# An antibody Fv against a bacterial DUF4926 domain

## The starting interface

The starting design is an antibody Fv modelled against a bacterial DUF4926 domain-containing protein, lying across several strands and their adjoining loops.

Target sequence: MFKELDIAVLRRDVPEHDLKSGDIGAIVHCYDVGEMYEVEFVDAGGKTVALLTLGAADIRAMDGSEILHVRGLEKAAA

Starting design: VH: EVQLQQSGAELVKPGASVKLSCTASGFTYPFFFFHWVKQRPEKGLEWIGRIILNYGDTKYDPKFQDKATITADTSSNTAYLQLSSLTSEDTAVYYCAGREISPRVYWGQGTTLTVSS VL: DIQMTQSPASLSASVGETVTITCRASGNIRRRLAWYQQKQGKSPQLLVYNSDFLADGVPSRFSGSGSGTQYSLKINSLQPEDFGSYYCQHNNGDPWTFGGGTKLEIK

Predicted starting complex, target first:
């Protein structure tokens, strides 16, 4: 169970939103059912990449034995 | 693409009840949110409430708690708005709006309800 | 609950002008703000979500901005099809809270 402001780790890719498994987001709203949450994913500059409704199949808590690293975002060529 | 199709216009007497419907198609995510929105003539938009299709979970604006009942049928991907004890104040266009996992909101065509004495 | 105060209530402008519509939230909504266009007799259509994300198919002359409690929709170089009503909305899942609307009329 997540609470507002908890960190969540994405379990799967969401390519339509430029997200991959292992990306981290913040819980910004909790629904009363289904272990459903609004999760905000931001880039290093603080710009929102996506705000998604995700559930227990989509996210997990961070493990204390994990090392954080960065992933570059892909952009459409002009 | 998500599409929302609403039931047809209704003309009803004060004191009656009415049940409006909205059927969604074209969504792929396992969760779908139906929202109901009221718009009286020359007035703004008022949120009535919403239902999460898969769970039947509802939430209402307090102003509509005793007026509106939102239900859904997962086998037909249809949400319903029941309005009770109708008065002239209930005359409005009622929209359903829906979304999957993102803030991308799709709107039905609206259903005109006329409550006439 | 969050209340949205939208201004102006009405606005007259000519084709080719630039206009700005504003919304003030009663508390910090962290850019969870959408803008809708509603032409007479039609359903609302999403223009902007999350303060500054342009919805698919919306012309680039529309832009949103703001953070905290203050938000704006800017329409550059108005076209005839831009006249109608505009609404802001706070949306962080539920509840939804709409501003009072702005009627944009041809001068």
């Amino acid at each position: 169970m997540f609470k507002e402001l908890d960190i969540a780790v994405l379990r799967r890719d969401v390519p339509e939103h430029d997200l991959k498994s292992g990306d981290i987001g913040a819980i910004v709203h909790c629904y009363d059912v289904g272990e459903m949450y609004e999760v905000e994913f931001v880039d290093a500059g603080g710009k929102t990449v996506a705000l998604l409704t995700l559930g227990a199949a989509d996210i997990r808590a961070m493990d204390g034995s994990e090392i954080l690293h960065v992933r570059g975002l892909e952009k459409a060529a002009a | 693409e998500v599409q929302l199709q609403q039931s047809g216009a209704e003309l009803v007497k004060p004191g009656a009840s009415v049940k409006l419907s909205c059927t969604a198609s074209g969504f792929t995510y396992p969760f779908f949110f139906f929202h109901w929105v009221k718009q009286r003539p020359e007035k703004g938009l008022e949120w009535i409430g919403r239902i999460i299709l898969n769970y039947g979970d509802t939430k209402y604006d307090p102003k509509f708690q005793d007026k509106a009942t939102i239900t859904a049928d997962t086998s037909s991907n249809t949400a319903y708005l029941q309005l009770s004890s109708l008065t002239s104040e209930d005359t409005a266009v009622y929209y359903c709006a829906g979304r999957e996992i993102s803030p991308r909101v799709y709107w039905g065509q609206g259903t005109t309800l006329t409550v006439s004495s | 609950d969050i209340q949205m105060t939208q201004s102006p209530a009405s606005l007259s402008a000519s084709v080719g002008e630039t206009v700005t519509i504003t919304c003030r939230a009663s508390g910090n909504i962290r850019r969870r703000l959408a803008w809708y266009q509603q032409k007479q007799g039609k359903s609302p259509q999403l223009l902007v979500y999350n303060s500054d994300f342009l919805a698919d198919g919306v012309p680039s002359r529309f832009s949103g901005s703001g953070s905290g409690t203050q938000y704006s929709l800017k329409i550059n170089s108005l076209q005839p099809e831009d006249f109608g009503s505009y609404y802001c909305q706070h949306n962080n899942g539920d509840p939804w809270t709409f501003g009072g609307g702005t009627k944009l009329e041809i001068k």

All structures and binding effects described here come from computation, and none has been measured. Numbering is sequential along each chain. Binder residues are labelled VH or VL, and unlabelled residues belong to the target.

VH Phe31, Phe33, Ile52 and Tyr55 surround target Met36, while VH Asp57 rests on Val33. VH Arg99 forms a salt bridge with Glu38 and hydrogen bonds with Tyr31 and Thr53, and VH Ile101 lies along Leu52 and Thr53. VL Arg32 pairs with Glu40, and VL Phe53 covers Thr48. Each mutant is built from and compared with the parent, the best design up to that point.

## CDR-H3, CDR-H2 and their light-chain neighbours

Mutant: VH Ile101Leu with VL Pro95Phe; predicted classification: affinity-enhancing. VH Leu101 keeps the packing on Leu52 and the main-chain pairing with Thr53, while VL Phe95 makes no lasting contact. Elsewhere, VH Lys59 gains a salt bridge to Asp32, and VL Gly93 and Asp94 gain hydrogen bonds to target Tyr31 and His29, respectively. VL Arg32 lets go of Glu40, and VL Asn92 of Val28. The benefit may come from this resettling, though neither replacement is isolated. This mutant becomes the parent.

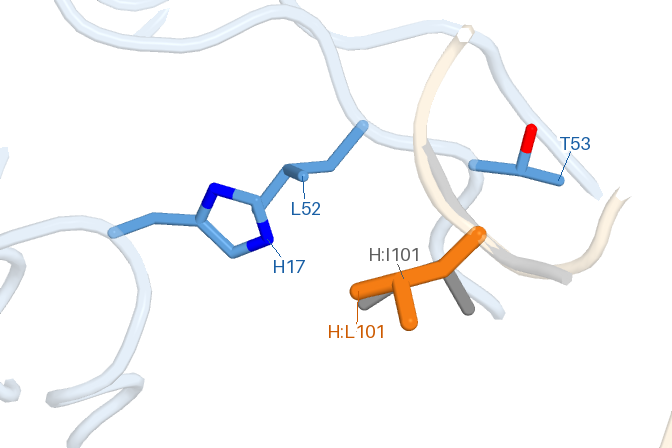
VH Ile101Leu beside target His17, Leu52 and Thr53, with the old side chain gray, the new one orange and target residues blue. Only one of the repeated predictions is pictured each time, with dashes for its possible hydrogen bonds; the description keeps to bonds found in a majority of the models.

Consider VH Ile52Leu/Lys59His. Relative to the parent, predicted affinity is greatly lowered. VH Leu52 still meets Met36, but the shorter, mostly uncharged VH His59 only grazes Asp32, and VH Tyr55 slips off Met36. Losing both the salt bridge and that packing plausibly accounts for the decline.

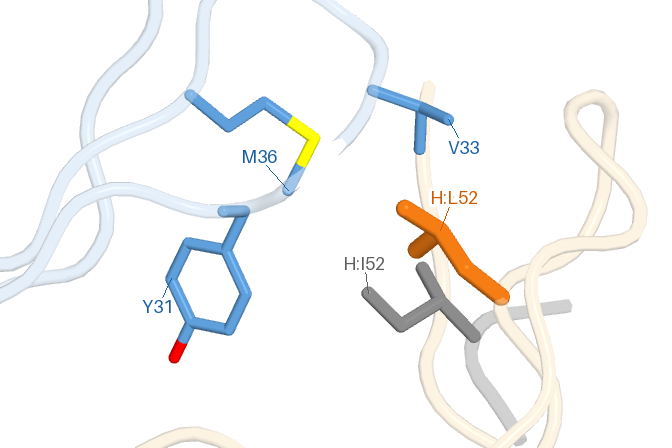
VH Ile52Leu beside target Tyr31, Val33 and Met36.

With VH Arg50Gln/Tyr55Pro/Ser102Phe and VL Arg32Pro, the modelled grip on the target loosens drastically. No reliable placement emerges, so the new contacts are unknown. In the parent, VH Tyr55 covers Val33, Gly34 and Met36, and VL Arg32 lies on Leu51. Prolines would shorten the reach of both and could distort their loops.

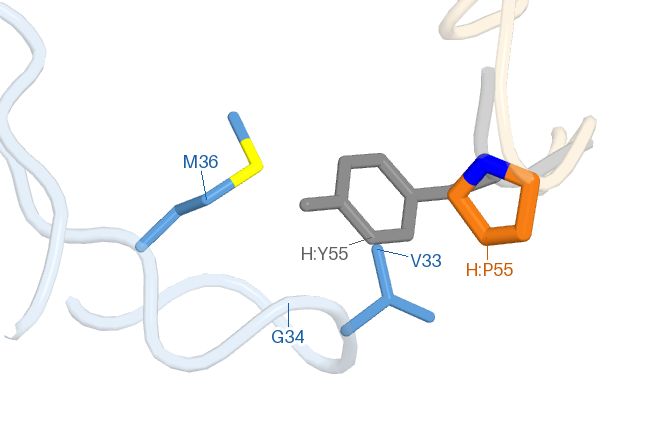
VH Tyr55Pro, overlaid on the parent's pose, near target Val33, Gly34 and Met36.

Due to VH Arg99Thr with VL Arg32Phe/Asn50Phe/Asp94Leu, the predicted interaction is severely undermined. The model again cannot settle on an arrangement. Threonine cannot reproduce the salt bridge from VH Arg99 to Glu38, nor leucine the hydrogen bond from VL Asp94 to His29. The polar parts of this surface probably need polar partners.

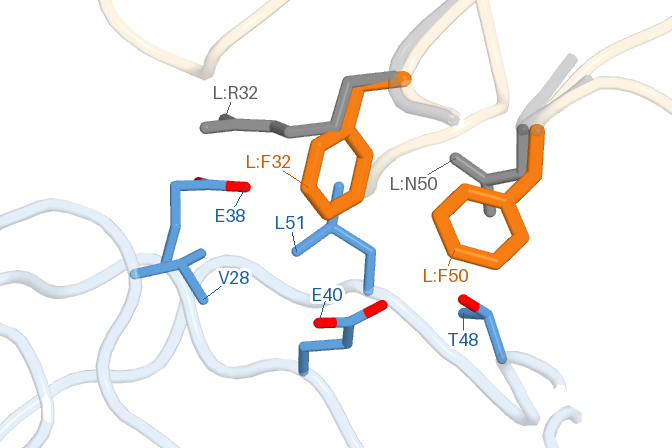
VL Arg32Phe/Asn50Phe, overlaid on the parent's pose, near target Glu38, Glu40, Thr48 and Leu51.

Given VH Leu101Tyr with VL Asn50Leu/Phe53Trp/Asn92Lys, computed binding stays about level. VH Tyr101 retains the Leu52 and Thr53 contacts and adds a hydrogen bond to Glu16. VL Leu50 settles on Leu51, and VL Trp53 covers Thr48 and Val49 as phenylalanine does. However, the VH Arg99 salt bridge and the VL Gly93 hydrogen bond disappear. Gains and losses seem to cancel, and the parent is kept.

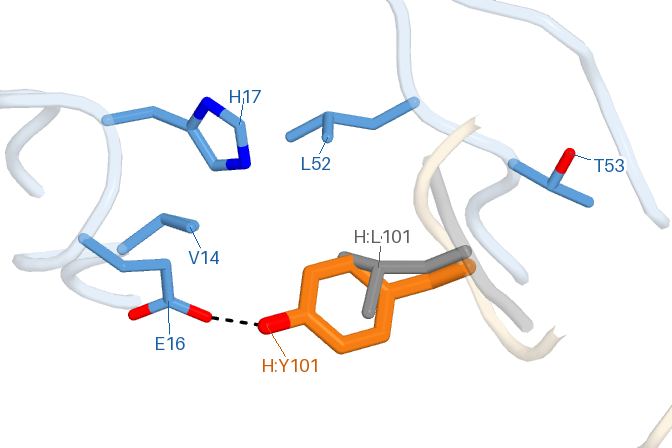
VH Leu101Tyr beside target Glu16, His17, Leu52 and Thr53.

In the mutant combining VH Tyr55Leu/Arg99Lys/Pro103Phe with VL Asp52Gln, predicted recognition is poorer than in the parent. VH Leu55 misses Met36, and VH Lys99 holds Thr53 but releases Tyr31 and Glu38. VL Gln52 trades a salt bridge with Lys47 for a hydrogen bond to the Thr48 backbone. New packing by VH Phe103 on Glu38 and Leu51 apparently cannot repay these losses.

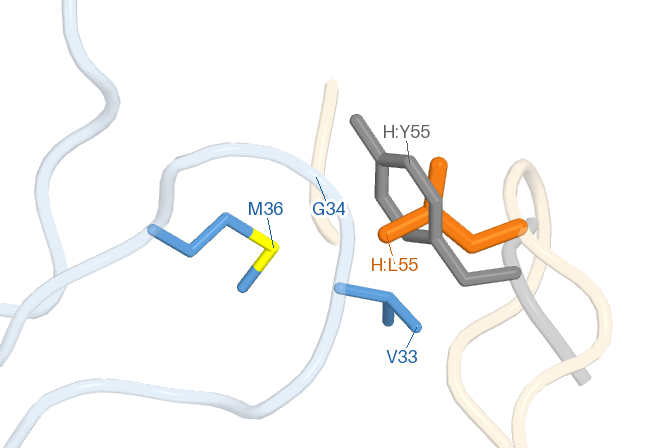
VH Tyr55Leu beside target Val33, Gly34 and Met36.

## Around target Met36 and Asp32

Mutant: VH Ile52Met/Asp57Val; predicted classification: strongly affinity-reducing. VH Met52 extends beyond Met36 to target Tyr31 and Val33. VH Val57 stays on Val33 and removes a negative charge close to Asp32. Both changes look helpful, so the contacts do not explain the result.

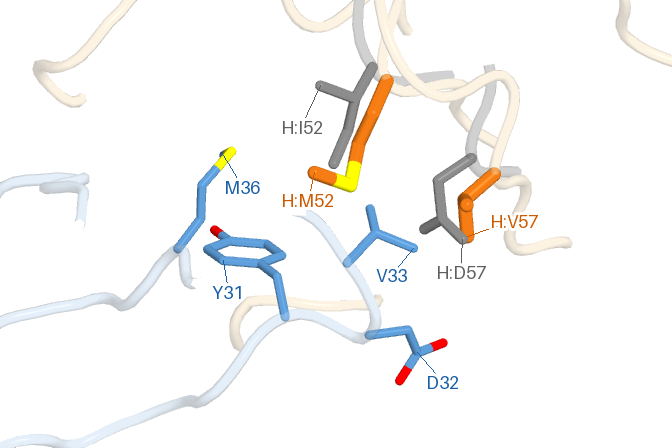
VH Ile52Met/Asp57Val beside target Tyr31, Asp32, Val33 and Met36.

Consider VH Phe31Asn with VL Arg32Lys. The affinity expected of this mutant is lower than the parent's. VH Asn31 still touches Met36, but neighbouring VH Phe33 no longer does. VL Lys32 moves from Leu51 to Val28, bonding to its backbone, while VL Asn50 takes over Leu51. A small polar amide is probably a poor cover for the methionine, although the lysine may share responsibility.

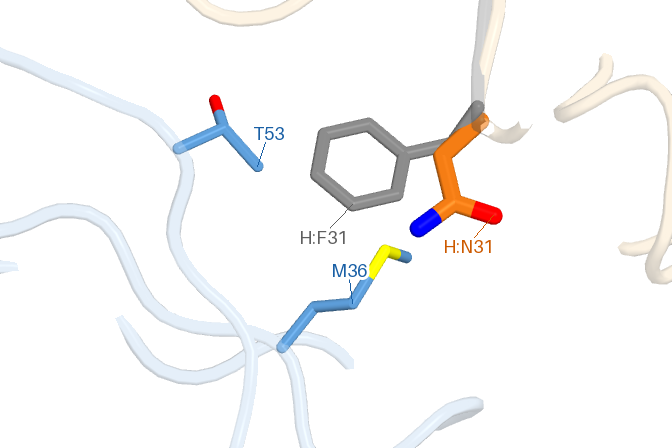
VH Phe31Asn beside target Met36 and Thr53.

With VH Phe33Met/Asp57Arg and VL Gly93Asn/Asp94Tyr, the predicted grip loosens sharply, and the complex has no dependable geometry. The replacements remove the ring that spans target Tyr31, Met36 and Thr53, reverse a charge near Asp32, and alter the VL residues bonded to Tyr31 and His29. Any of these could be responsible.

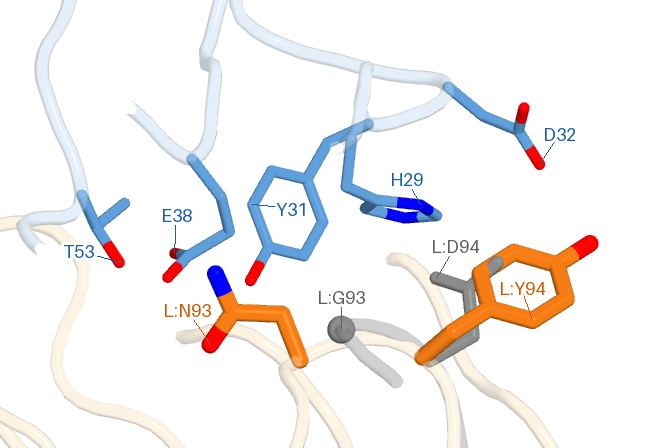
VL Gly93Asn/Asp94Tyr, overlaid on the parent's pose, near target His29, Tyr31, Asp32 and Glu38.

Due to VH Phe31Tyr/Tyr55Phe, the modelled interaction is essentially undisturbed. VH Tyr31 keeps target Met36 and also reaches Gly55, while VH Phe55 preserves the packing on Val33, Gly34 and Met36. At both positions the ring appears to matter more than the hydroxyl. Neither replacement is adopted here.

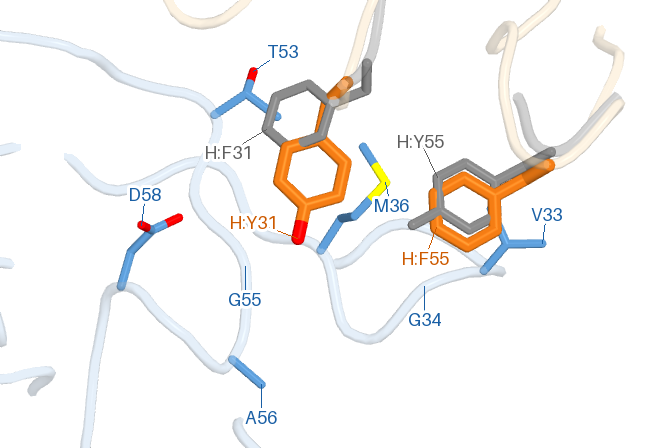
VH Phe31Tyr/Tyr55Phe beside target Val33, Gly34, Met36 and Gly55.

Given VH Tyr29Phe/Asp57Tyr, predicted binding drops steeply, and the Fv cannot be placed with confidence. In the parent, VH Tyr29 only brushes Arg12, whereas VH Asp57 sits against Val33 near Asp32. Valine, arginine and tyrosine at VH 57 all accompany large declines, so the aspartate may have a structural role that its contacts do not reveal.

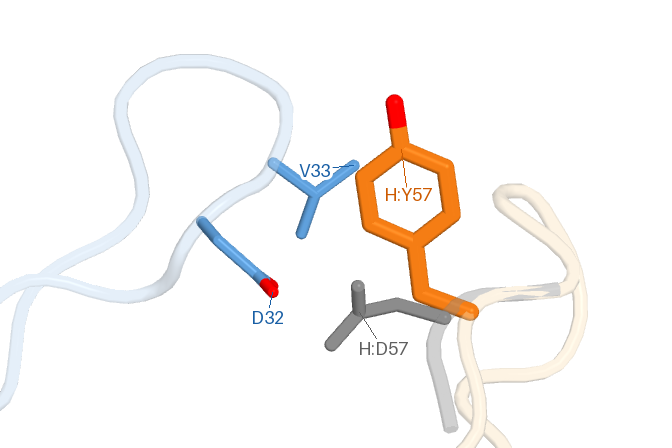
VH Asp57Tyr beside target Asp32 and Val33.

## CDR-L3 and the heavy-chain loop tips

In the mutant combining VH Ser102Ala with VL Asp52Trp/Asn92Tyr/Asp94Trp, computed recognition is far poorer than in the parent. VL Trp52 leans on Lys47 where aspartate forms a salt bridge, and VL Trp94 leans on His29 where aspartate forms a hydrogen bond. VH Ala102 and VL Tyr92 add little contact. Bulk seems a poor substitute for these polar pairings.

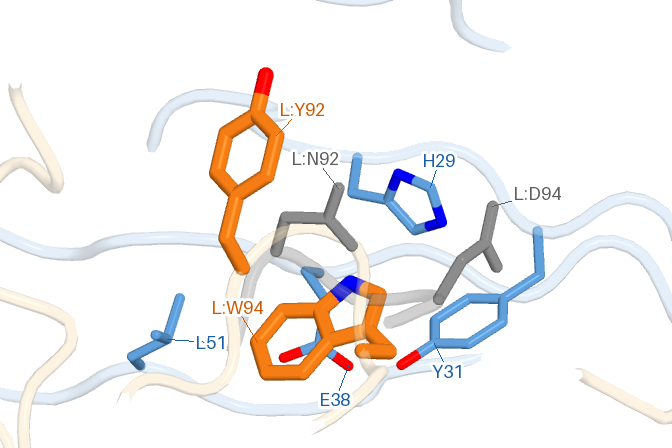
VL Asn92Tyr/Asp94Trp beside target His29, Tyr31, Glu38 and Leu51.

Mutant: VH Ser102Lys with VL Gly93Asn; predicted classification: strongly affinity-reducing. VH Lys102 gains a salt bridge to Glu16, and VL Asn93 adds packing on His29 and Glu38 while keeping its backbone bond to Tyr31. Yet VH Phe33 leaves Met36 and VH Leu101 leaves Leu52. The larger side chains may win their contacts by displacing more valuable hydrophobic ones.

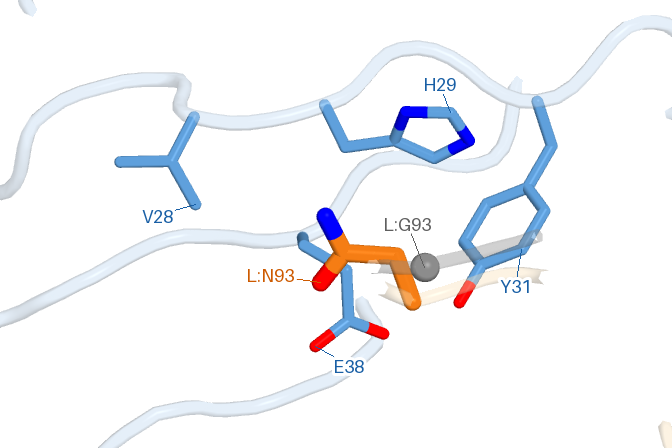
VL Gly93Asn beside target Val28, His29, Tyr31 and Glu38.

Consider VH Asn54Glu/Tyr55Phe/Ser102Thr with VL Asn91Asp. Relative to the parent, predicted affinity is raised. VH Phe55 packs as tyrosine does, VH Thr102 remains at the fringe of His17, Leu51 and Leu52, and neither new acid makes steady contact. VH Pro103 now rests on Leu51, while VL Gly93 loses its bond to Tyr31. These small shifts leave the gain largely unexplained, and no single replacement can be credited. All four pass into the new parent.

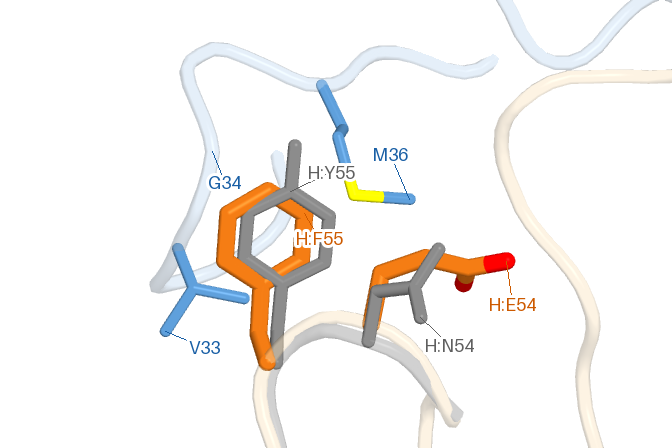
VH Asn54Glu/Tyr55Phe beside target Val33, Gly34 and Met36.

## CDR-H1 and the target's strands

With VH Phe31Asn/Phe33Val, the modelled grip loosens greatly, and no trustworthy pose is found. The parent's rings together cover target Tyr31, Met36, Thr53 and Gly55. Asparagine and valine are probably too small to fill that space.

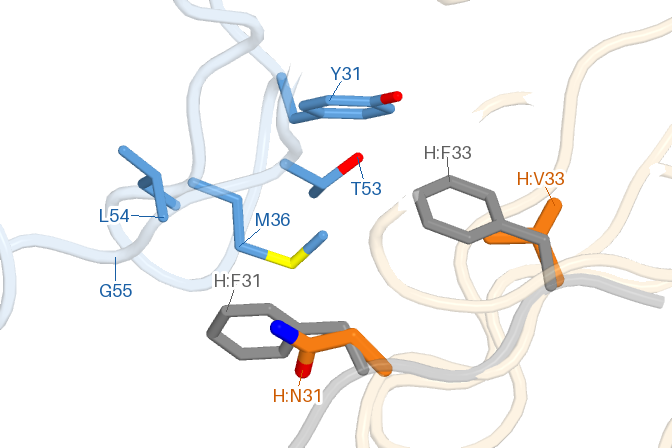
VH Phe31Asn/Phe33Val near target Tyr31, Met36, Thr53 and Gly55.

Due to VH Phe31Leu/Phe33Leu/Asp57Thr with VL Phe53Arg, the predicted interaction is heavily undermined. VH Leu31 keeps Met36 but loses Gly55, and VH Leu33 retains only a glancing contact with target Tyr31. VH Thr57 stays on Val33, while VL Arg53 swaps packing on Thr48 and Val49 for hydrogen bonds to their backbone. Hydrophobicity alone seems insufficient in CDR-H1, where a flat ring covers more surface.

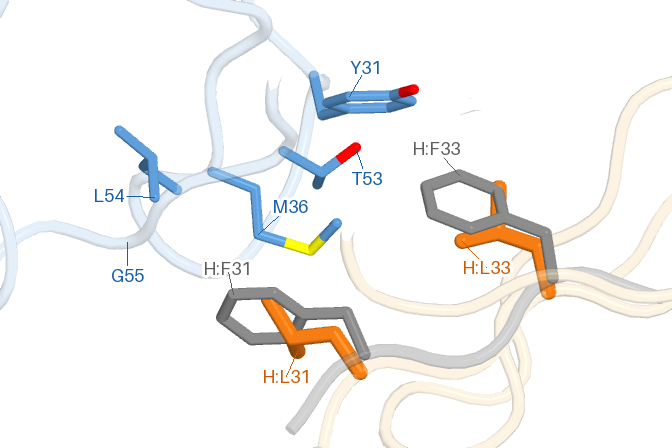
VH Phe31Leu/Phe33Leu beside target Tyr31, Met36, Thr53 and Gly55.

Given VH Phe55Tyr/Arg99Lys/Leu101Ile/Val105Asp, computed binding drops markedly. VH Tyr55 packs as before, and VH Asp105 stays clear of the target. VH Lys99 pairs with Glu38 but loses Tyr31 and Thr53, suggesting that lysine cannot serve all the partners of arginine's branched tip at once. VH Ile101 loses the main-chain bond to Thr53, although isoleucine makes it in the starting design. VH Tyr29 also gives up a hydrogen bond to Glu16, and VH Pro103 leaves Leu51.

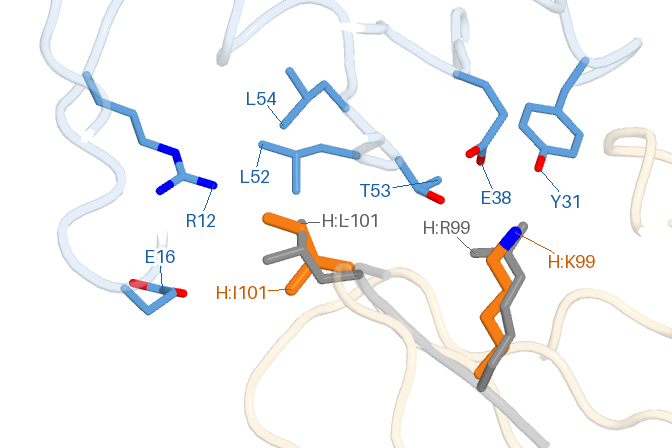
VH Arg99Lys/Leu101Ile beside target Tyr31, Glu38, Leu52 and Thr53.

In the mutant combining VH Phe33Asn with VL Asn50Tyr, predicted recognition is much poorer than in the parent. VL Tyr50 hydrogen bonds to Glu40 and packs on Thr48 and Leu51, and VL Arg32 finds Glu38. However, VH Asn33 scarcely reaches target Tyr31, VH Ile52 leaves Met36, and VH Phe31 leaves Gly55. The light-chain gains apparently cannot offset this weakened heavy-chain cluster.

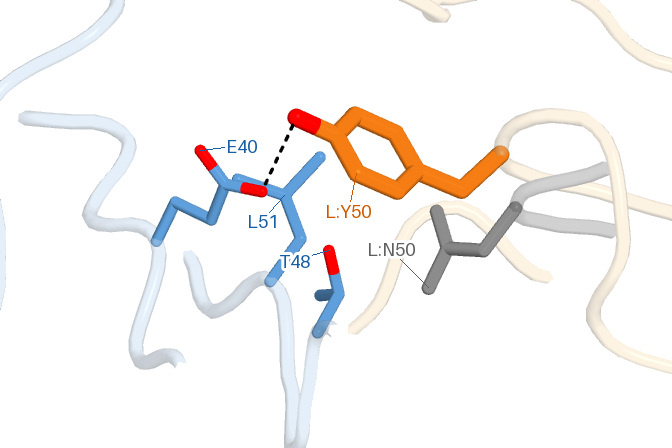
VL Asn50Tyr beside target Glu40, Thr48 and Leu51.

## The interface as a whole

The best design carries VH Asn54Glu/Tyr55Phe/Ile101Leu/Ser102Thr and VL Asn91Asp/Pro95Phe. It is predicted to bind far better than the starting design, and its interface is modelled with confidence.

Final design: VH: EVQLQQSGAELVKPGASVKLSCTASGFTYPFFFFHWVKQRPEKGLEWIGRIILEFGDTKYDPKFQDKATITADTSSNTAYLQLSSLTSEDTAVYYCAGRELTPRVYWGQGTTLTVSS VL: DIQMTQSPASLSASVGETVTITCRASGNIRRRLAWYQQKQGKSPQLLVYNSDFLADGVPSRFSGSGSGTQYSLKINSLQPEDFGSYYCQHDNGDFWTFGGGTKLEIK

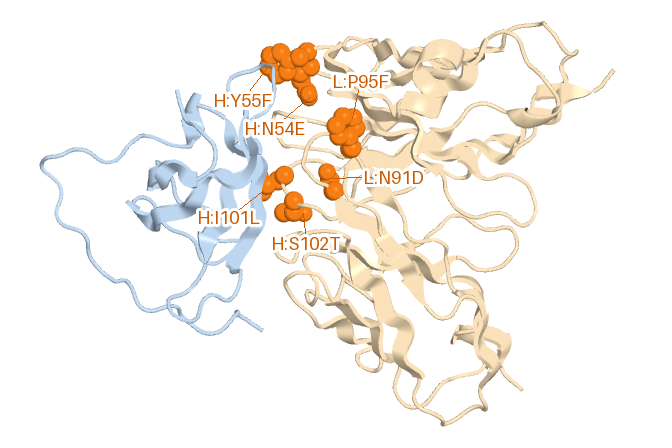
The whole final complex, with the target pale blue, the binder pale orange and side chains that differ from the start as orange spheres.

The predictions favor an aromatic enclosure for target Met36: phenylalanine at VH 33, and phenylalanine or tyrosine at VH 31 and 55, with VH Ile52 alongside. Along the strands, they favor arginine at VH 99 to link Tyr31, Glu38 and Thr53, and a residue such as leucine at VH 101 that packs on Leu52 while its backbone pairs with Thr53. Around this core, the preferred partners are VH Lys59 for Asp32, VL Asp52 for Lys47, VL Asp94 for His29, and an aromatic ring at VL 53 for Thr48 and Val49.

Because replacements are tested in groups, these preferences remain inferences. The predictions argue against shrinking the rings around Met36, replacing VH Arg99, exchanging polar pairings for bulk, or enlarging VL Gly93. They also favor leaving VH Asp57 in place despite the like charge nearby, and avoiding new peripheral contacts that come at the expense of the packing on Met36 and Leu52.